The surface our binder covers is part sheet and part helix: strands carrying valines and isoleucines lie beside helical stretches that offer a leucine, a lysine and phenylalanines. It belongs to an ABM domain-containing protein from unclassified Chloroflexota.

Here is the target: MIVVAAKLKAVEGKGDELEKEFRKLAPKVLKDPGAIIYVVHRKVDAPNEFLVYEKYESGEALKFHGSTEHFREFSKAIATLLDGRPEVGIYNELT

And here is our starting nanobody: QVQLVESGGGLVQAGASLRLSCAASGSISDSDILSLGWYRQAPGKQRELVAAINSLFGGINYADSVKGRFTISRDRAKNMVYLQMNSLKPEDTAVYYCNFLLLEDDRAEASWGQGTQVTVSS

Predicted starting complex, target first:
């Protein structure tokens, strides 16, 4: 399975708005074929920092997720909320 | 399987410019490319990211040390990736590697070129 770990940083004062966008997105992603995990975390003592942990059955499932309208809409909505670009890591699940 | 060949390295003086090219060949669908970019390794140091394009989530990442001086670009039609390096410094001296991160069934796999040497003299 393919795992995506993304770190996002909101512009100062925009953390709550970024959380709102994630709360709209996450249920839709979990309906994408082959999306197994999509969990969003907010850092305890840095509330503008977020960690997203995602798991997909296959590369096809990951490509499907990236092509969805709800992901494109989310990407547009958060563009002005982000401080810099997300740090994205891709992992092959070992266990 | 994709094969990557870098070119455009050389010896230059500080303040000069170079353009690195990476030719990708083999059987590859554009939709299978998760990311592509350039890494570098100086003698005695770990390989480090220089610049990468994330195809799936968009955006371009640069190492802090090269921001404003280096520009990554891609020609999809020619399967080429470029690194424009301006205002070169002696600390940019390294072997530069092209990298594609590819989706293959239930895995992601990295493909690397053999590298091209960039040497910046003061």
């Amino acid at each position: 399975m393919i795992v995506v770990a993304a770190k996002l940083k909101a512009v100062e004062g925009k953390g709550d708005e970024l959380e709102k966008e994630f709360r709209k997105l996450a249920p839709k992603v979990l309906k994408d074929p082959g999306a197994i995990i999509y969990v969003v975390h907010r850092k305890v003592d840095a509330p503008n920092e977020f960690l997203v942990y995602e798991k997909y059955e296959s590369g096809e499932a990951l490509k499907f997720h990236g092509s969805t309208e709800h992901f494109r809409e989310f990407s547009k909505a958060i563009a002005t909320l982000l401080d810099g670009r997300p740090e994205v890591g891709i992992y092959n699940e070992l266990t | 399987q994709v094969q990557l060949v870098e070119s455009g390295g050389g010896l230059v003086q500080a303040g000069a410019s170079l353009r690195l090219s990476c030719a990708a060949s083999g059987s590859i669908s554009d939709s299978d490319i998760l990311s592509l970019g350039w890494y570098r390794q100086a003698p005695g140091k770990q390989r480090e990211l220089v610049a990468a394009i994330n195809s799936l989530f968009g955006g371009i990442n640069y190492a802090d040390s090269v921001k404003g001086r280096f520009t990554i670009s891609r020609d999809r039609a020619k399967n080429m990736v470029y690194l424009q390096m301006n205002s070169l410094k002696p600390e940019d001296t390294a072997v530069y590697y092209c990298n594609f991160l590819l989706l293959e069934d239930d895995r992601a796999e990295a493909s690397w070129g053999q590298g091209t040497q960039v040497t910046v003299s003061s």

Every structure and outcome we discuss is computed, not measured. Numbering runs sequentially along each chain, without an antibody scheme.

At the start, the binder's CDR2 rests F57 against target V4, F71 and V88. CDR3 lays L103 across target G59, L62 and K63, and CDR1's D32 forms a salt bridge with that lysine.

Round one changes binder A to S at position 110. Against the target, this variant is predicted to perform about as well as the start. Neither side chain makes lasting contact, which probably explains the indifference. The start remains the running best.

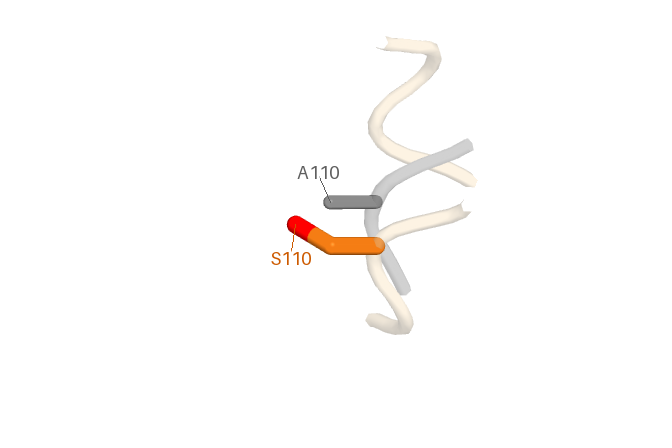
A to S at position 110 appears with the old side chain gray and the new orange; target residues, blue in other close-ups, are too distant to draw. The close-ups each come from a single predicted structure, whose polar contacts are dashed; the discussion ignores those that don't recur across predictions.

Round two combines L to E at position 56, G to E at 59, I to Q at 60 and R to S at 107. The predicted effect on binding is a reduction. No reliable pose emerges, so we can only suspect that a charge suits target L62 less well than leucine does. We keep the start.

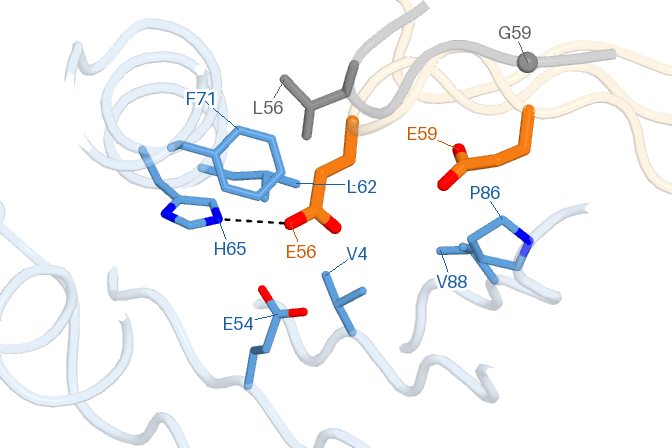
L to E at position 56 and G to E at 59 are shown with target L62, H65, F71 and P86.

In round three, when I to Y at position 60 and N to D at 61 are introduced, the modelled complex is about as tight. Both positions give up hydrogen bonds to target R85, but binder D61 leans on that arginine and binder Y62 gains a backbone hydrogen bond to it, perhaps compensating. Neither mutation is kept.

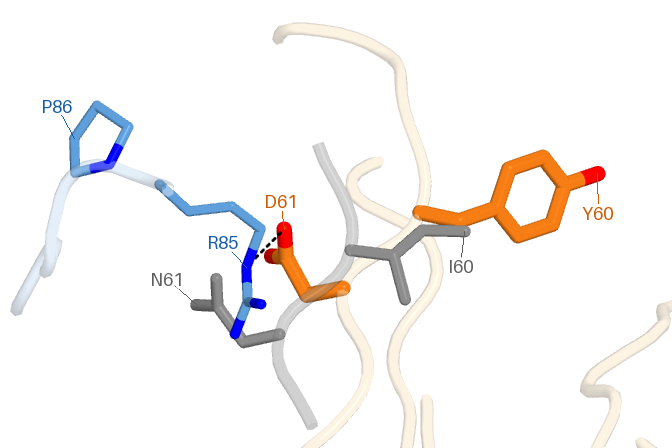
I to Y at position 60 and N to D at 61 appear beside target R85 and P86.

With round four's L to F at position 56 and L to Y at 103, the binder is predicted to hold more tightly. The pose shifts. Binder F56 reaches target I90 as well as L62, while Y103 leaves target L62 and K63 for I2, S58 and a hydrogen bond to M1's backbone. Binder D32 loses its salt bridge. The larger rings may repay that loss, though we cannot credit either alone. Both go forward.

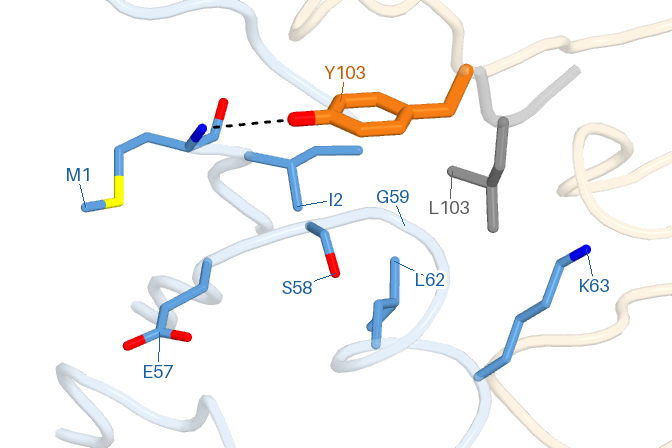
L to Y at position 103 is shown with target M1, I2, S58 and G59.

Round five brings N to F at position 54, F to Y at 57, G to S at 58 and E to G at 104. Together they improve the computed affinity. The pose moves again, restoring the salt bridge. Where asparagine had no stable contact, binder F54 covers target V88 and I90. Binder Y57 nestles among target A6, F71, F74, P86 and V88 and hydrogen-bonds to Y38 and E54, something phenylalanine, lacking a hydroxyl, cannot do. Binder S58 and G104 add backbone hydrogen bonds to target R85 and G59, respectively. Any of these could contribute, and all four join the running best.

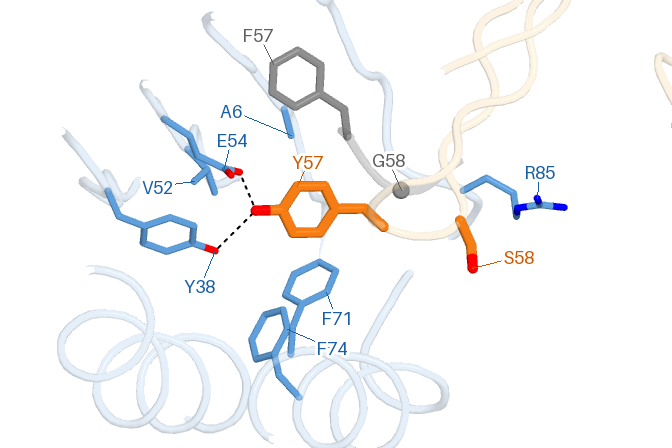
F to Y at position 57 and G to S at 58 appear with target Y38, E54, F71 and R85, the old binder overlaid on the new pose.

Round six tries I to T at position 60 and Y to L at 103. On this prediction, binding would be weaker. Threonine preserves isoleucine's contacts, but binder positions 103 and 34 both let go of target L62, and G104 loses its backbone bond. Suspicion falls on position 103, without proof. Both mutations are dropped.

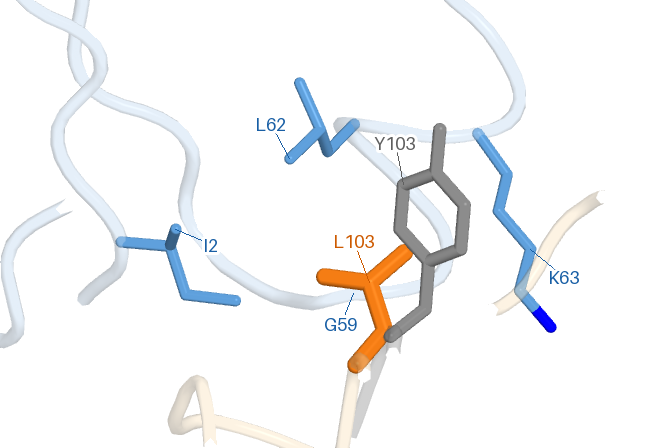
Y to L at position 103 is shown beside target G59, L62 and K63.

Round seven makes F to N at position 54, F to L at 56, G to L at 104 and D to S at 105. This variant is predicted to perform far worse than the running best. In a shifted pose, binder position 54 abandons target V88 and I90, position 56 retains only target L62, and positions 104 and 105 lose their backbone bonds to target G59. Both loops seem loosened, and nothing is kept.

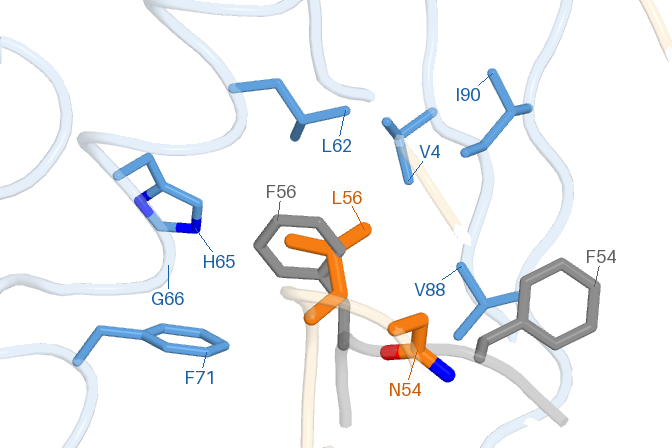
F to N at position 54 and F to L at 56 appear with target L62, F71, V88 and I90.

Round eight is D to T at position 105 alone, and its computed effect is an improvement. Threonine only grazes the target, and backbone bonding to target G59 passes from binder positions 104 and 105 to D106. Removing a negative charge near target E60 plausibly helps. T105 goes forward.

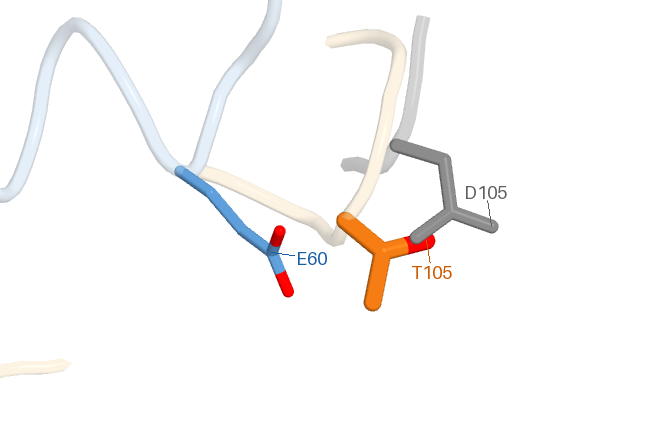
D to T at position 105 is shown beside target E60.

When round nine introduces I to P at position 53, Y to S at 57, I to P at 60 and D to S at 106, the predicted complex is far weaker. We have no trustworthy pose, but serine cannot fill the space of binder Y57, and proline lacks the amide hydrogen that I60 may use in pairing with target P86. The running best stands.

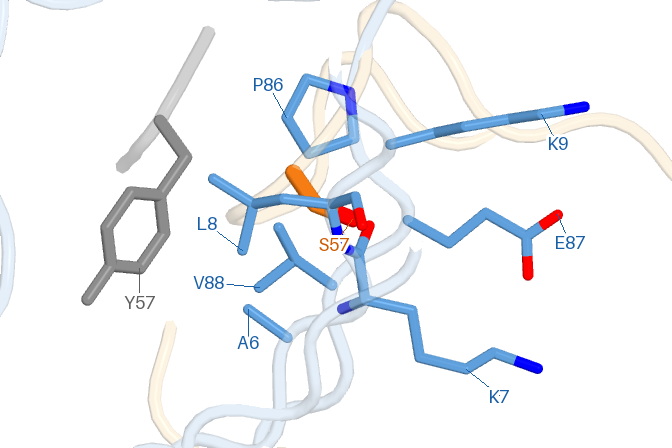
Y to S at position 57 is overlaid on the earlier pose, near target A6, P86 and V88.

With round ten's F to L at position 56, the binder is expected to bind more tightly. Leucine keeps target L62 and F71 and exchanges H65 and G66 for V4, perhaps fitting better against the sheet. So this mutation is unlikely to explain round seven by itself. We carry it forward.

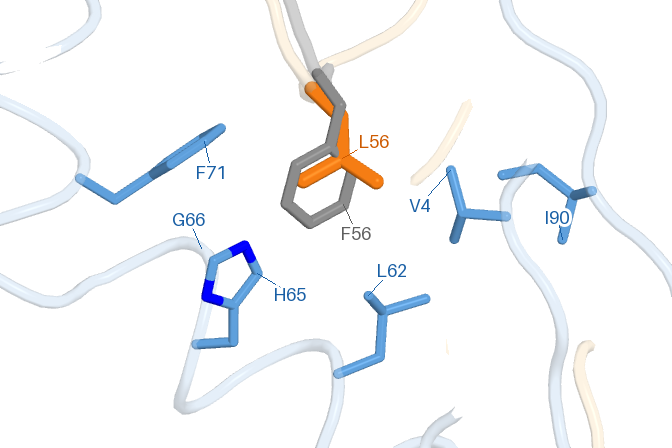
F to L at position 56 appears among target V4, L62, H65 and F71.

In round eleven, Y to L at position 103 and G to R at 104 give a lower predicted affinity. Arginine merely brushes the target, as glycine did, while binder positions 103 and 34 again lose target L62. That uncovering may be the cost, and we keep neither.

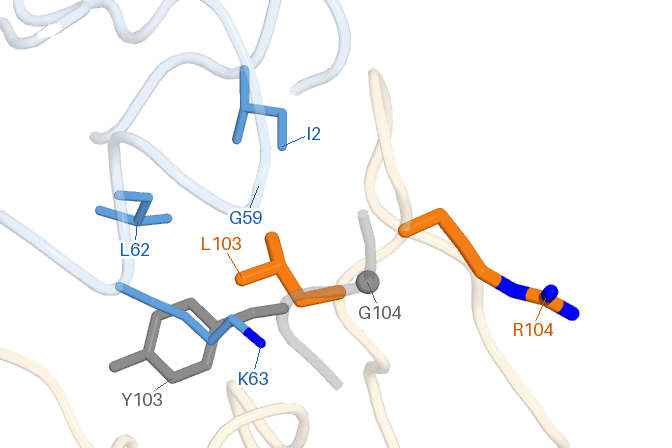
Y to L at position 103 and G to R at 104 are shown with target I2, G59, L62 and K63.

Round twelve pairs S to R at position 31 with I to D at 60. On this prediction, binding would be far weaker, and no dependable pose is found. Arginine might repel target K63, which serine skimmed, or aspartate might disturb isoleucine's seat on target R85 and P86. Both are discarded.

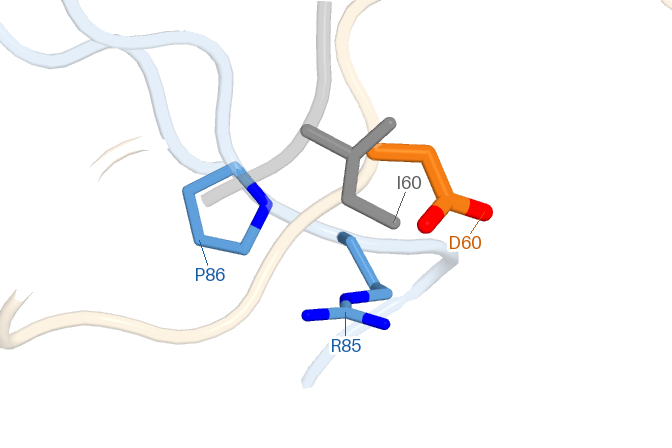
I to D at position 60 is overlaid on the earlier pose beside target R85 and P86.

Round thirteen's variant, L to F at position 34 and F to V at 54, is modelled as far worse than the running best. Binder F34 keeps leucine's partners, but V54 reaches only target V88, losing I90, and binder L56 slips off target L62. Valine may be too short here, although the pair prevents a firm verdict. Neither stays.

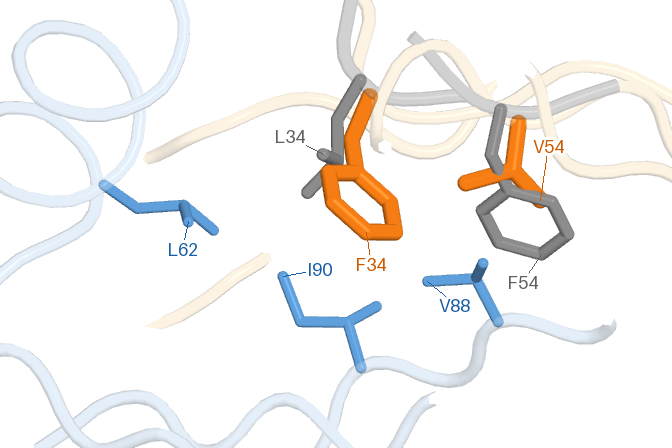
L to F at position 34 and F to V at 54 appear with target L62, V88 and I90.

Round fourteen tries G to Y at position 104 and T to N at 105. The computed effect is a large reduction in binding. Neither newcomer settles on the target, so threonine's contact with target E60 goes, as does binder D106's backbone bond. Perhaps this turn needs glycine's flexibility. The running best is unchanged.

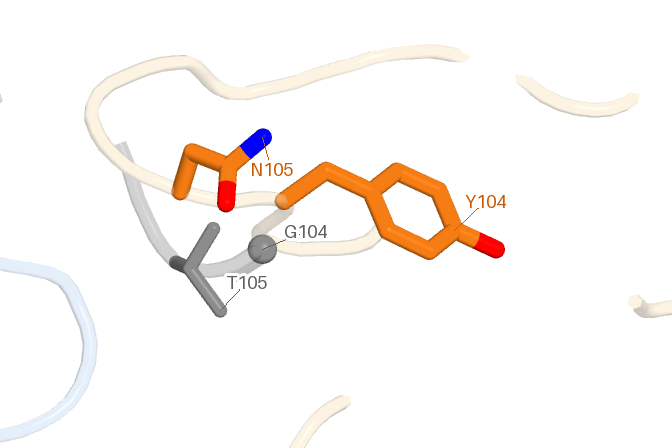
G to Y at position 104 and T to N at 105 appear with the old binder overlaid on the new pose and no target residue in range.

When round fifteen introduces D to E at position 32 and Y to L at 57, the modelled complex is far weaker, with no reliable pose. Glutamate retains the charge that pairs with target K63, whereas leucine loses both ring and hydroxyl, making position 57 the likelier cause. We keep neither.

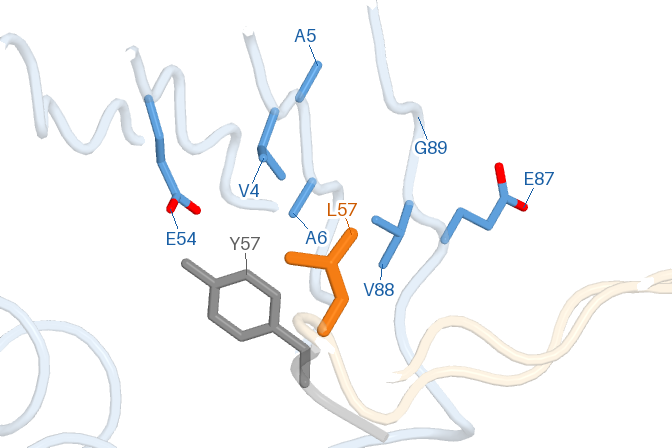
Y to L at position 57 is overlaid on the earlier pose near target A6, E54 and V88.

With round sixteen's L to M at position 36 and Y to V at 103, the binder is predicted to bind more tightly. Position 36 has no lasting target contact before or after. Valine trades target L62 for G59 and keeps K63, much as leucine did, so its contacts do not explain the gain, though this time binder L34 stays on target L62. Both mutations are kept.

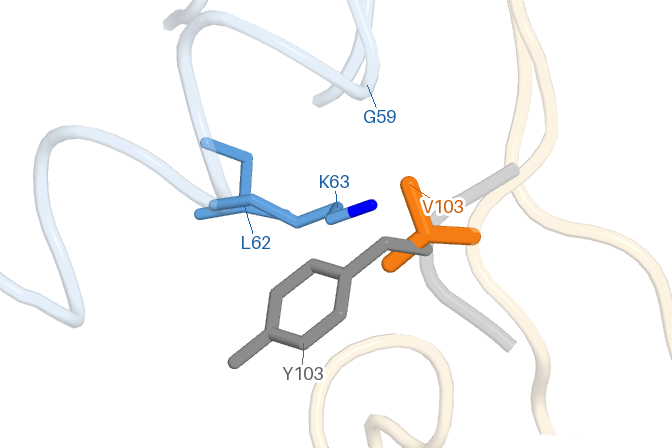
Y to V at position 103 is shown with target G59, L62 and K63.

That gives our overall best, confidently posed and predicted to bind far better than the start: QVQLVESGGGLVQAGASLRLSCAASGSISDSDILSMGWYRQAPGKQRELVAAIFSLYSGINYADSVKGRFTISRDRAKNMVYLQMNSLKPEDTAVYYCNFLLVGTDRAEASWGQGTQVTVSS

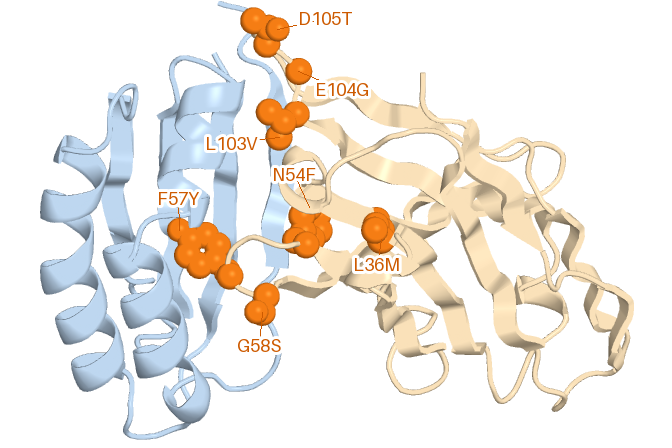
The final complex shows the target in pale blue and the binder in pale orange, with side chains that differ from the start as orange spheres.

So what does this target want? The predictions favor a CDR2 built around tyrosine at 57, its ring in a hydrophobic pocket and its hydroxyl meeting target Y38 and E54. Around it, they favor phenylalanine at 54 over target V88 and I90, leucine at 56 against V4 and F71, and binder S58 and I60 making backbone hydrogen bonds along target R85 and P86.

At the helix, they favor binder D32 opposite target K63, binder L34 on target L62, and a CDR3 with valine at 103 (tested only alongside M36), glycine at 104 and neutral threonine at 105, bonding through its backbone to target G59. Since every setback involves several mutations, the warnings are inferences: avoid shrinking the rings at 54 and 57, placing acids at 56 or 60, putting prolines in CDR2, or adding bulk at 104.